Nanobody mutations against a VOC domain-containing protein

Target, a VOC domain-containing protein from an Acidimicrobiia bacterium: MAAPVVHVEVRGLDEGALAAFYRDIFGWERNESLSIGSYSVAEIGAGDLTAATGPVPDWSARSVTFYIQVDDIEETLQRIEAAGGARVMPRTVGPDFGSKHILVFTKFVDPAGNVVGLVETPRS

Starting nanobody, numbered sequentially along the chain: QVQLQESGGGLVQAGGSLRLSCAASGTIGSIYSMGWYRQAPGKEREFVATIFSSGSTYYADSVKGRFTISRDNAKNTVYLQMNSLKPEDTAVYYCAVSLDGYLLDLYWGQGTQVTVSS

Modelled complex:
Amino acid sequence: MAAPVVHVEVRGLDEGALAAFYRDIFGWERNESLSIGSYSVAEIGAGDLTAATGPVPDWSARSVTFYIQVDDIEETLQRIEAAGGARVMPRTVGPDFGSKHILVFTKFVDPAGNVVGLVETPRS
Amino acid sequence: QVQLQESGGGLVQAGGSLRLSCAASGTIGSIYSMGWYRQAPGKEREFVATIFSSGSTYYADSVKGRFTISRDNAKNTVYLQMNSLKPEDTAVYYCAVSLDGYLLDLYWGQGTQVTVSS
């Protein structure tokens, strides 16, 4: 079964205006329990996907990326390295956004140079 | 090119306090967030606390009420005041900063050891 994309993010200057753009056009309503500071997270689709807007330090750092959910990040990173990608950070347990789940994440670079995220299947 | 220098770790008895510092230098531009992660032997690196350029703070549940994060923007320095320390707080503490405003895109320090004896 193909690993699902579970989170997408759009980052740019003036993150407040960016958040308002996606909210007003596409209905990305900020979920306060999933959001931190100016990193605004909305639940989208059938509730199985989240989308975020967030800031960057300057225009050149603007990006769109996505996070793929996998059962085992370390195993996946080994397979990525064998297939011509690279790791850019260790497997990391991130902040608990007020949910019962712990965010476990990392990032990698694919063979074409794109930075893409991984999140580990939540445990509750 | 970001360089992070942690200090303030050490050995302390349970119930004691320590204050960690981390200074950011190099070609850093604006720092969106500064924070702390920790890694105990045999465990994954885990979030402790972060402070944003706005001044907003966020803490892991395990440290709320005991740890206080603050920053000195003029020095590009973040501090972690750790009170009521427990043996389970024993870990290497890593400074982490984000330059692009994305919590999951972090630059890391080398770490400072904190050991809490019972």

All structures and binding outcomes here are computed predictions, and none has been measured in the laboratory.

Round 1. How do Tyr58Phe in CDR2 and Leu99Ala and Asp105Phe in CDR3 affect the starting design? Result: The variant is a poorer predicted binder, so the starting design remains the incumbent, the best so far. Binder Tyr58 originally rests against target Ile36 and Phe97, while binder Leu99 grazes target Pro57 and binder Asp105 grazes target Arg11 and Lys107. The variant has no reliable pose, and no single mutation can be blamed.

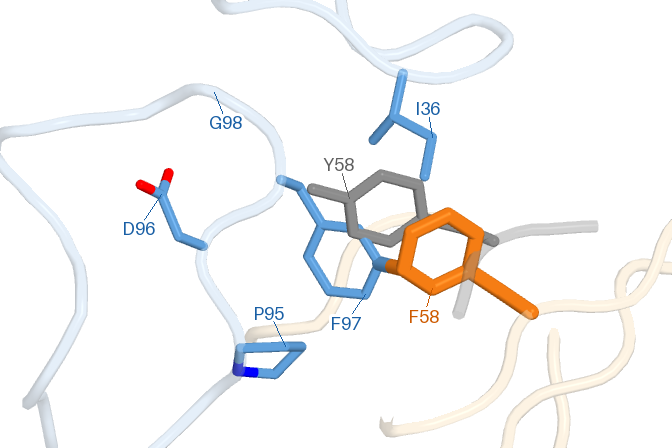
Tyr58Phe near target Ile36, Pro95 and Phe97, with the old side chain gray, the new one orange and target residues blue. Here and below, any dashes link polar atoms that lie close in one sampled model; only those that persist from model to model count as bonds in the text.

Round 2. What does Tyr32Ala in CDR1 do? Result: It gives a poorer predicted binder, and the incumbent stays. The tyrosine only brushes target Ser38 and Tyr39, yet the alanine variant cannot be placed with confidence. Such light contacts do not explain the loss.

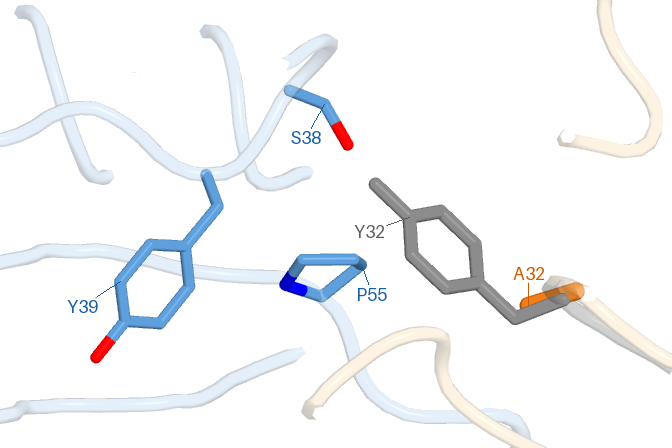
Tyr32Ala, laid onto the earlier design's pose, near target Ser38, Tyr39 and Pro55.

Round 3. What follows from Tyr102Ser in CDR3? Result: A far better predicted binder emerges and becomes the incumbent. The tyrosine lies against target Glu9, Tyr39 and Tyr67, hydrogen-bonding to Glu9 and Tyr67, whereas serine keeps only Tyr39. The pose shifts: binder Val2, Tyr32 and Gln39 reach target Pro57, Ile36 and Pro90, respectively, while binder Phe52 and Tyr58 leave Ile36. Removing the ring may let the nanobody settle more favorably.

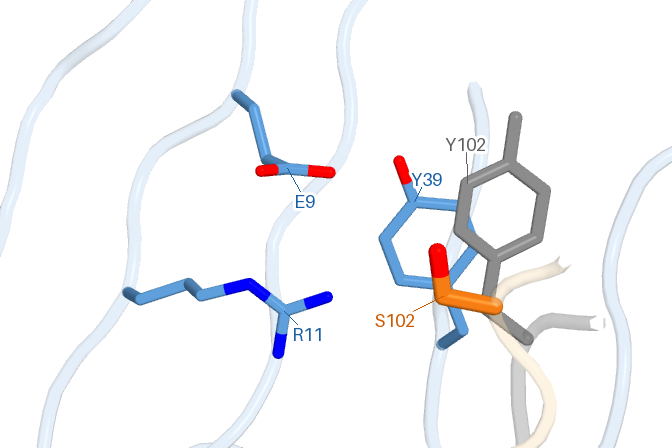
Tyr102Ser, with the old binder laid onto the new pose, near target Glu9, Arg11 and Tyr39.

Round 4. How does Asp105Asn in CDR3 fare? Result: This variant is a better predicted binder and takes over as incumbent. The aspartate forms salt bridges with target Arg11 and Lys107 but sits near the like charge of target Glu9. Neutral asparagine hydrogen-bonds to all three, probably relieving repulsion while keeping its polar partners. Binder Leu104 also gains a backbone hydrogen bond to Lys107, although binder Asp100 loses its salt bridge to Arg11.

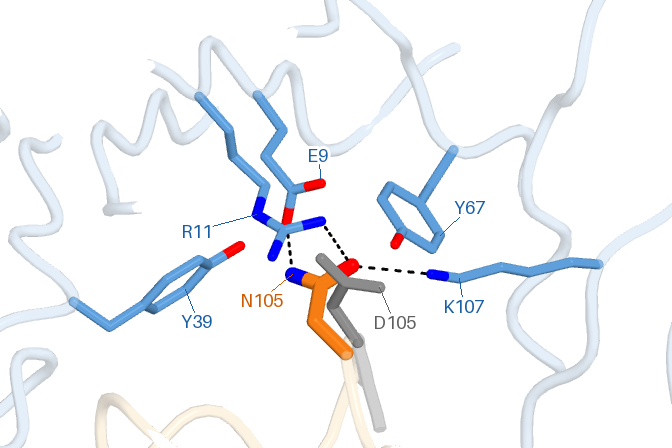
Asp105Asn among target Glu9, Arg11 and Lys107.

Round 5. What is the effect of Tyr58His in CDR2? Result: Predicted binding is about the same, and the incumbent is kept. Tyrosine contacts target Pro95 and Phe97 and hydrogen-bonds to Asp96 and the backbone of Phe97 and Gly98. Histidine retains the Phe97 packing and bonds to the Asp96 backbone, so a smaller polar ring seems sufficient.

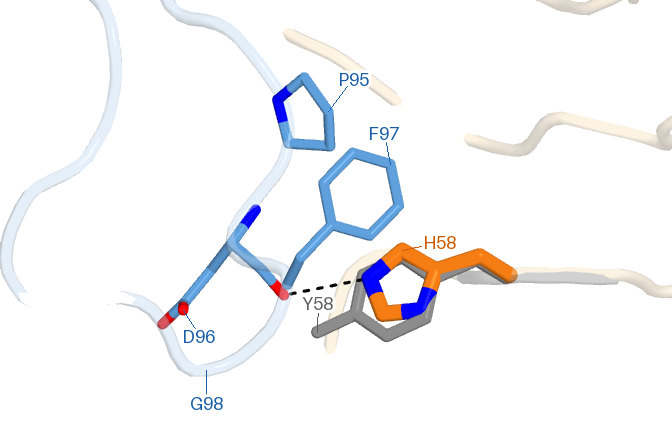
Tyr58His beside target Pro95, Asp96, Phe97 and Gly98.

Round 6. What happens with Ile28Leu in CDR1 plus Ser102Tyr and Leu103Gln in CDR3? Result: Together they make a better predicted binder, and all three are carried forward. Binder position 28 has no lasting target contact in either form. Where serine meets only target Tyr39, the restored tyrosine also reaches Ile36, Val41 and His101, a more hydrophobic setting than its original one. Binder Gln103 keeps the leucine's contacts with target Pro95 and Phe97 but loses target Leu103. Elsewhere, binder Phe52 regains target Ile36. The ring's new surroundings may help, though no mutation's share is isolated.

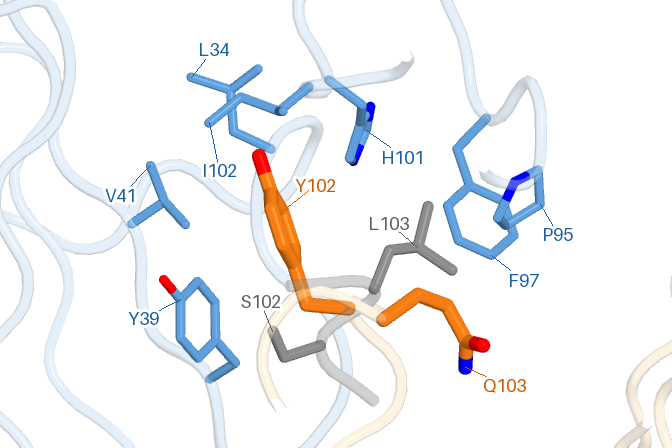
Ser102Tyr and Leu103Gln near target Tyr39, Val41, Pro95, Phe97 and His101.

Round 7. How does CDR3 respond to Leu99Phe, Gly101Pro and Tyr102Ala? Result: The variant is a far poorer predicted binder and is set aside. Binder Leu99 spans target Pro55, Val56 and Pro57, but phenylalanine meets only Pro57. Proline presses on target Ile36 and Tyr39, where glycine merely skims Ile36 and Phe97. Alanine keeps only target Tyr39 of the tyrosine's partners. Lost packing or a stiffer loop could be responsible, but the effects cannot be separated.

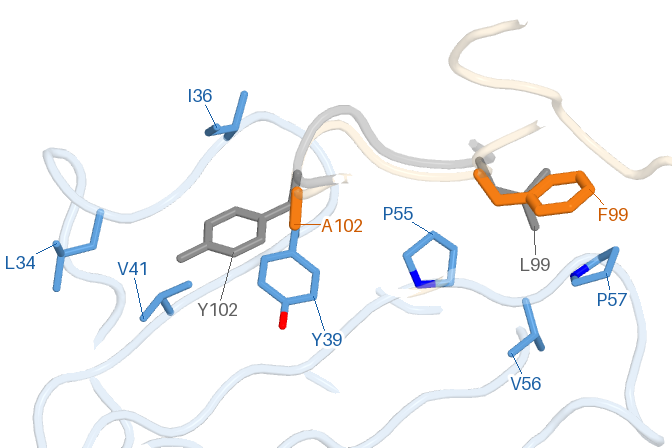
Tyr102Ala and Leu99Phe near target Ile36, Tyr39, Val41, Pro55 and Pro57.

Round 8. What does Tyr102Val in CDR3 do on its own? Result: It yields a far poorer predicted binder, leaving the incumbent in place. Valine touches target Tyr39 but gives up Ile36, Val41 and His101, and binder Phe52 loses Ile36 too. In this arrangement the site appears to need the ring's reach, even though a small residue helps in the starting design.

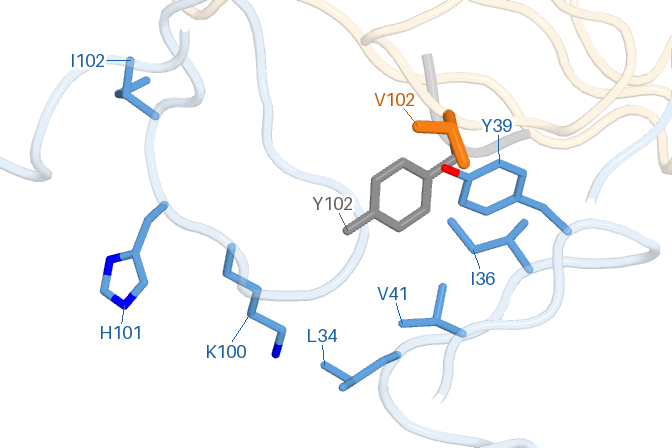
Tyr102Val near target Ile36, Tyr39, Val41 and His101.

Round 9. What comes of Gly101Ala in CDR3? Result: The added methyl group makes a far poorer predicted binder, so glycine stays. Glycine scarcely meets target Ile36 and Phe97, and the alanine variant has no dependable pose. The loop may need a backbone shape that glycine adopts easily, which would also fit the variant carrying proline.

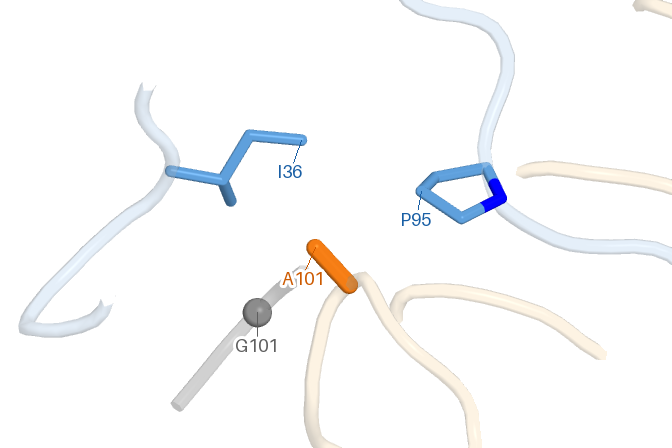
Gly101Ala near target Ile36 and Pro95.

Round 10. How does Leu99Tyr in CDR3 compare with the incumbent? Result: The two are about level as predicted binders, and leucine is retained. Tyrosine keeps target Pro57 but loses Pro55 and Val56. Those contacts therefore seem dispensable, suggesting that the similar change with phenylalanine is not the main problem in round 7.

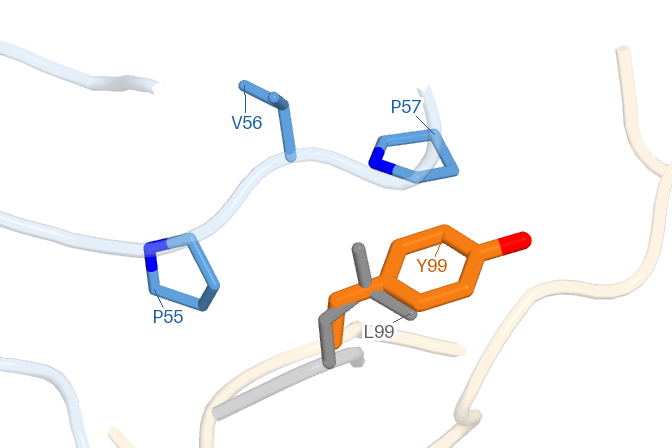
Leu99Tyr beside target Pro55, Val56 and Pro57.

Round 11. What do Leu99Ile, Asp100Phe and Tyr107Leu in CDR3 do together? Result: They produce a far poorer predicted binder, and none is kept. In the incumbent, binder Leu99 covers target Pro55 through Pro57, binder Asp100 lies against target Tyr39 and Pro55, and binder Tyr107 rests on Pro57. The variant's placement is uncertain, so its contacts offer no explanation.

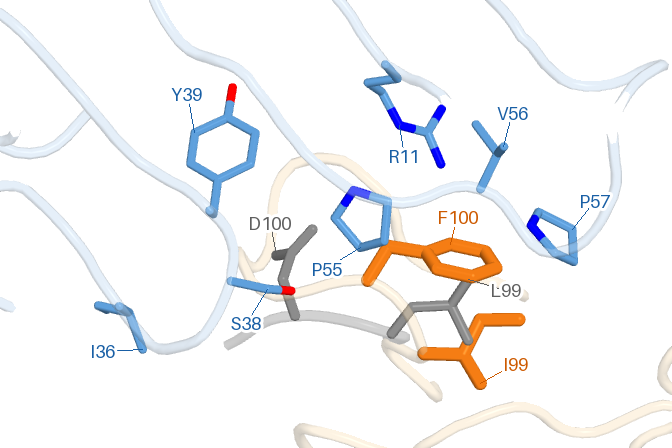
Asp100Phe and Leu99Ile, laid onto the earlier design's pose, near target Tyr39, Pro55, Val56 and Pro57.

Round 12. What is the outcome of Tyr102Asp in CDR3? Result: The design is a poorer predicted binder, and the incumbent holds. The ring's packing against target Ile36, Tyr39, Val41 and His101 gives way to a salt bridge with target Arg11 in a different pose. A short, charged side chain probably suits that largely hydrophobic patch badly, and the ion pair apparently does not compensate.

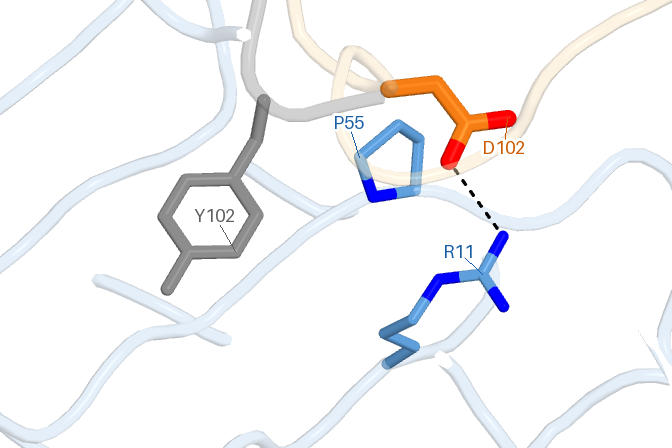
Tyr102Asp, with the old binder laid onto the new pose, near target Arg11 and Pro55.

Round 13. Where does Thr27Ile in CDR1 lead? Result: It leads to a far poorer predicted binder, so threonine remains. Either side chain only grazes target Pro57, which leaves the drop unexplained locally. Farther away, some contacts form, but binder Tyr102, Leu104 and Asn105 lose target His101, Ile102 and Glu9, respectively. The mutation may disturb CDR3 indirectly.

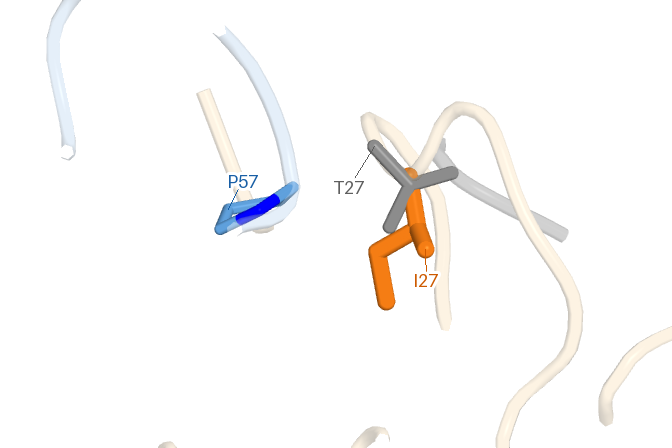
Thr27Ile near target Pro57.

Round 14. How do Leu99Gly, Gln103Glu and Leu104Ile in CDR3 fare? Result: This combination is a far poorer predicted binder and is dropped. In the incumbent, binder Leu99 lies along target Pro55 through Pro57, binder Gln103 meets target Pro95 and Phe97, and binder Leu104 nestles against target Tyr67, Ile102 and Phe105. No trustworthy pose emerges for the variant. A missing side chain, a new charge or altered branching could each contribute.

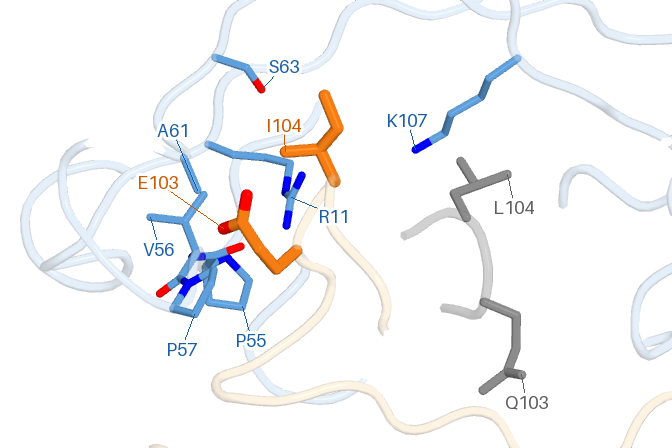
Leu104Ile and Gln103Glu, laid onto the earlier design's pose, with target Arg11, Pro57 and Lys107.

Round 15. What does Phe52Leu in CDR2 change? Result: A far poorer predicted binder results, and the incumbent stands. Phenylalanine sits against target Ile36, which leucine hardly reaches. Binder Glu44 also loses packing with target Arg91, and binder Asn105 loses its hydrogen bond to target Glu9. The ring may help seat this version of the interface.

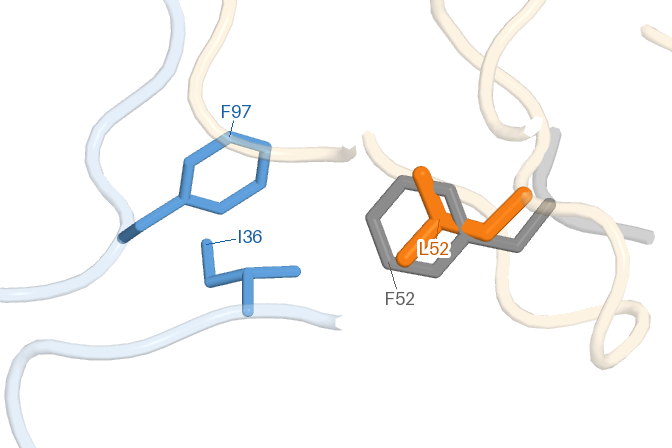
Phe52Leu near target Ile36 and Phe97.

The best design overall comes from round 6 and differs from the start by Ile28Leu, Leu103Gln and Asp105Asn. It is a far better predicted binder than the start, with a confidently modelled interface.

Final nanobody: QVQLQESGGGLVQAGGSLRLSCAASGTLGSIYSMGWYRQAPGKEREFVATIFSSGSTYYADSVKGRFTISRDNAKNTVYLQMNSLKPEDTAVYYCAVSLDGYQLNLYWGQGTQVTVSS

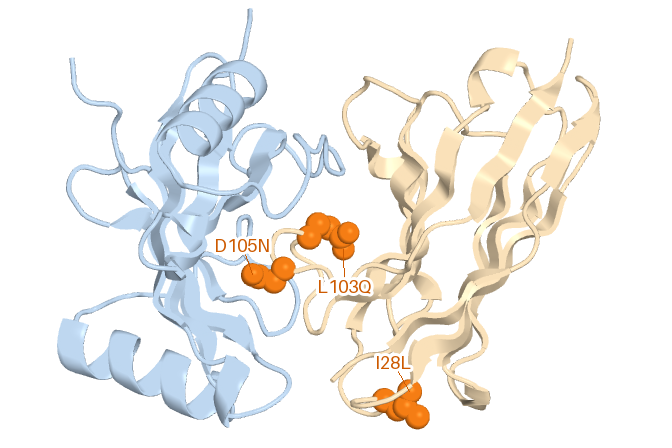
The whole final complex, with the target pale blue, the binder pale orange and side chains that differ from the start as orange spheres.

What does this target want from a binder? The predictions favor a neutral hydrogen-bonding side chain at binder position 105, where asparagine suits the mixed charges of target Glu9, Arg11 and Lys107. In the final pose they favor aromatic rings at binder Tyr102, against target Ile36, Tyr39, Val41 and His101, and at binder Phe52, against Ile36. Binder Leu104 adds hydrophobic packing on target Tyr67, Ile102 and Phe105, though it is never changed alone. Framework residues Tyr37, Gln39, Glu44, Arg45 and Phe47, also untested, hold the target loop from Pro90 to Pro95 through packing, backbone hydrogen bonds and a salt bridge. Binder position 58 tolerates histidine, and position 99 tolerates tyrosine.

The predictions argue against shrinking binder Phe52, putting a small or acidic residue at 102 in the final pose, or replacing binder Gly101 with alanine. They also favor keeping binder Thr27 and Tyr32, whose importance is greater than their light contacts suggest.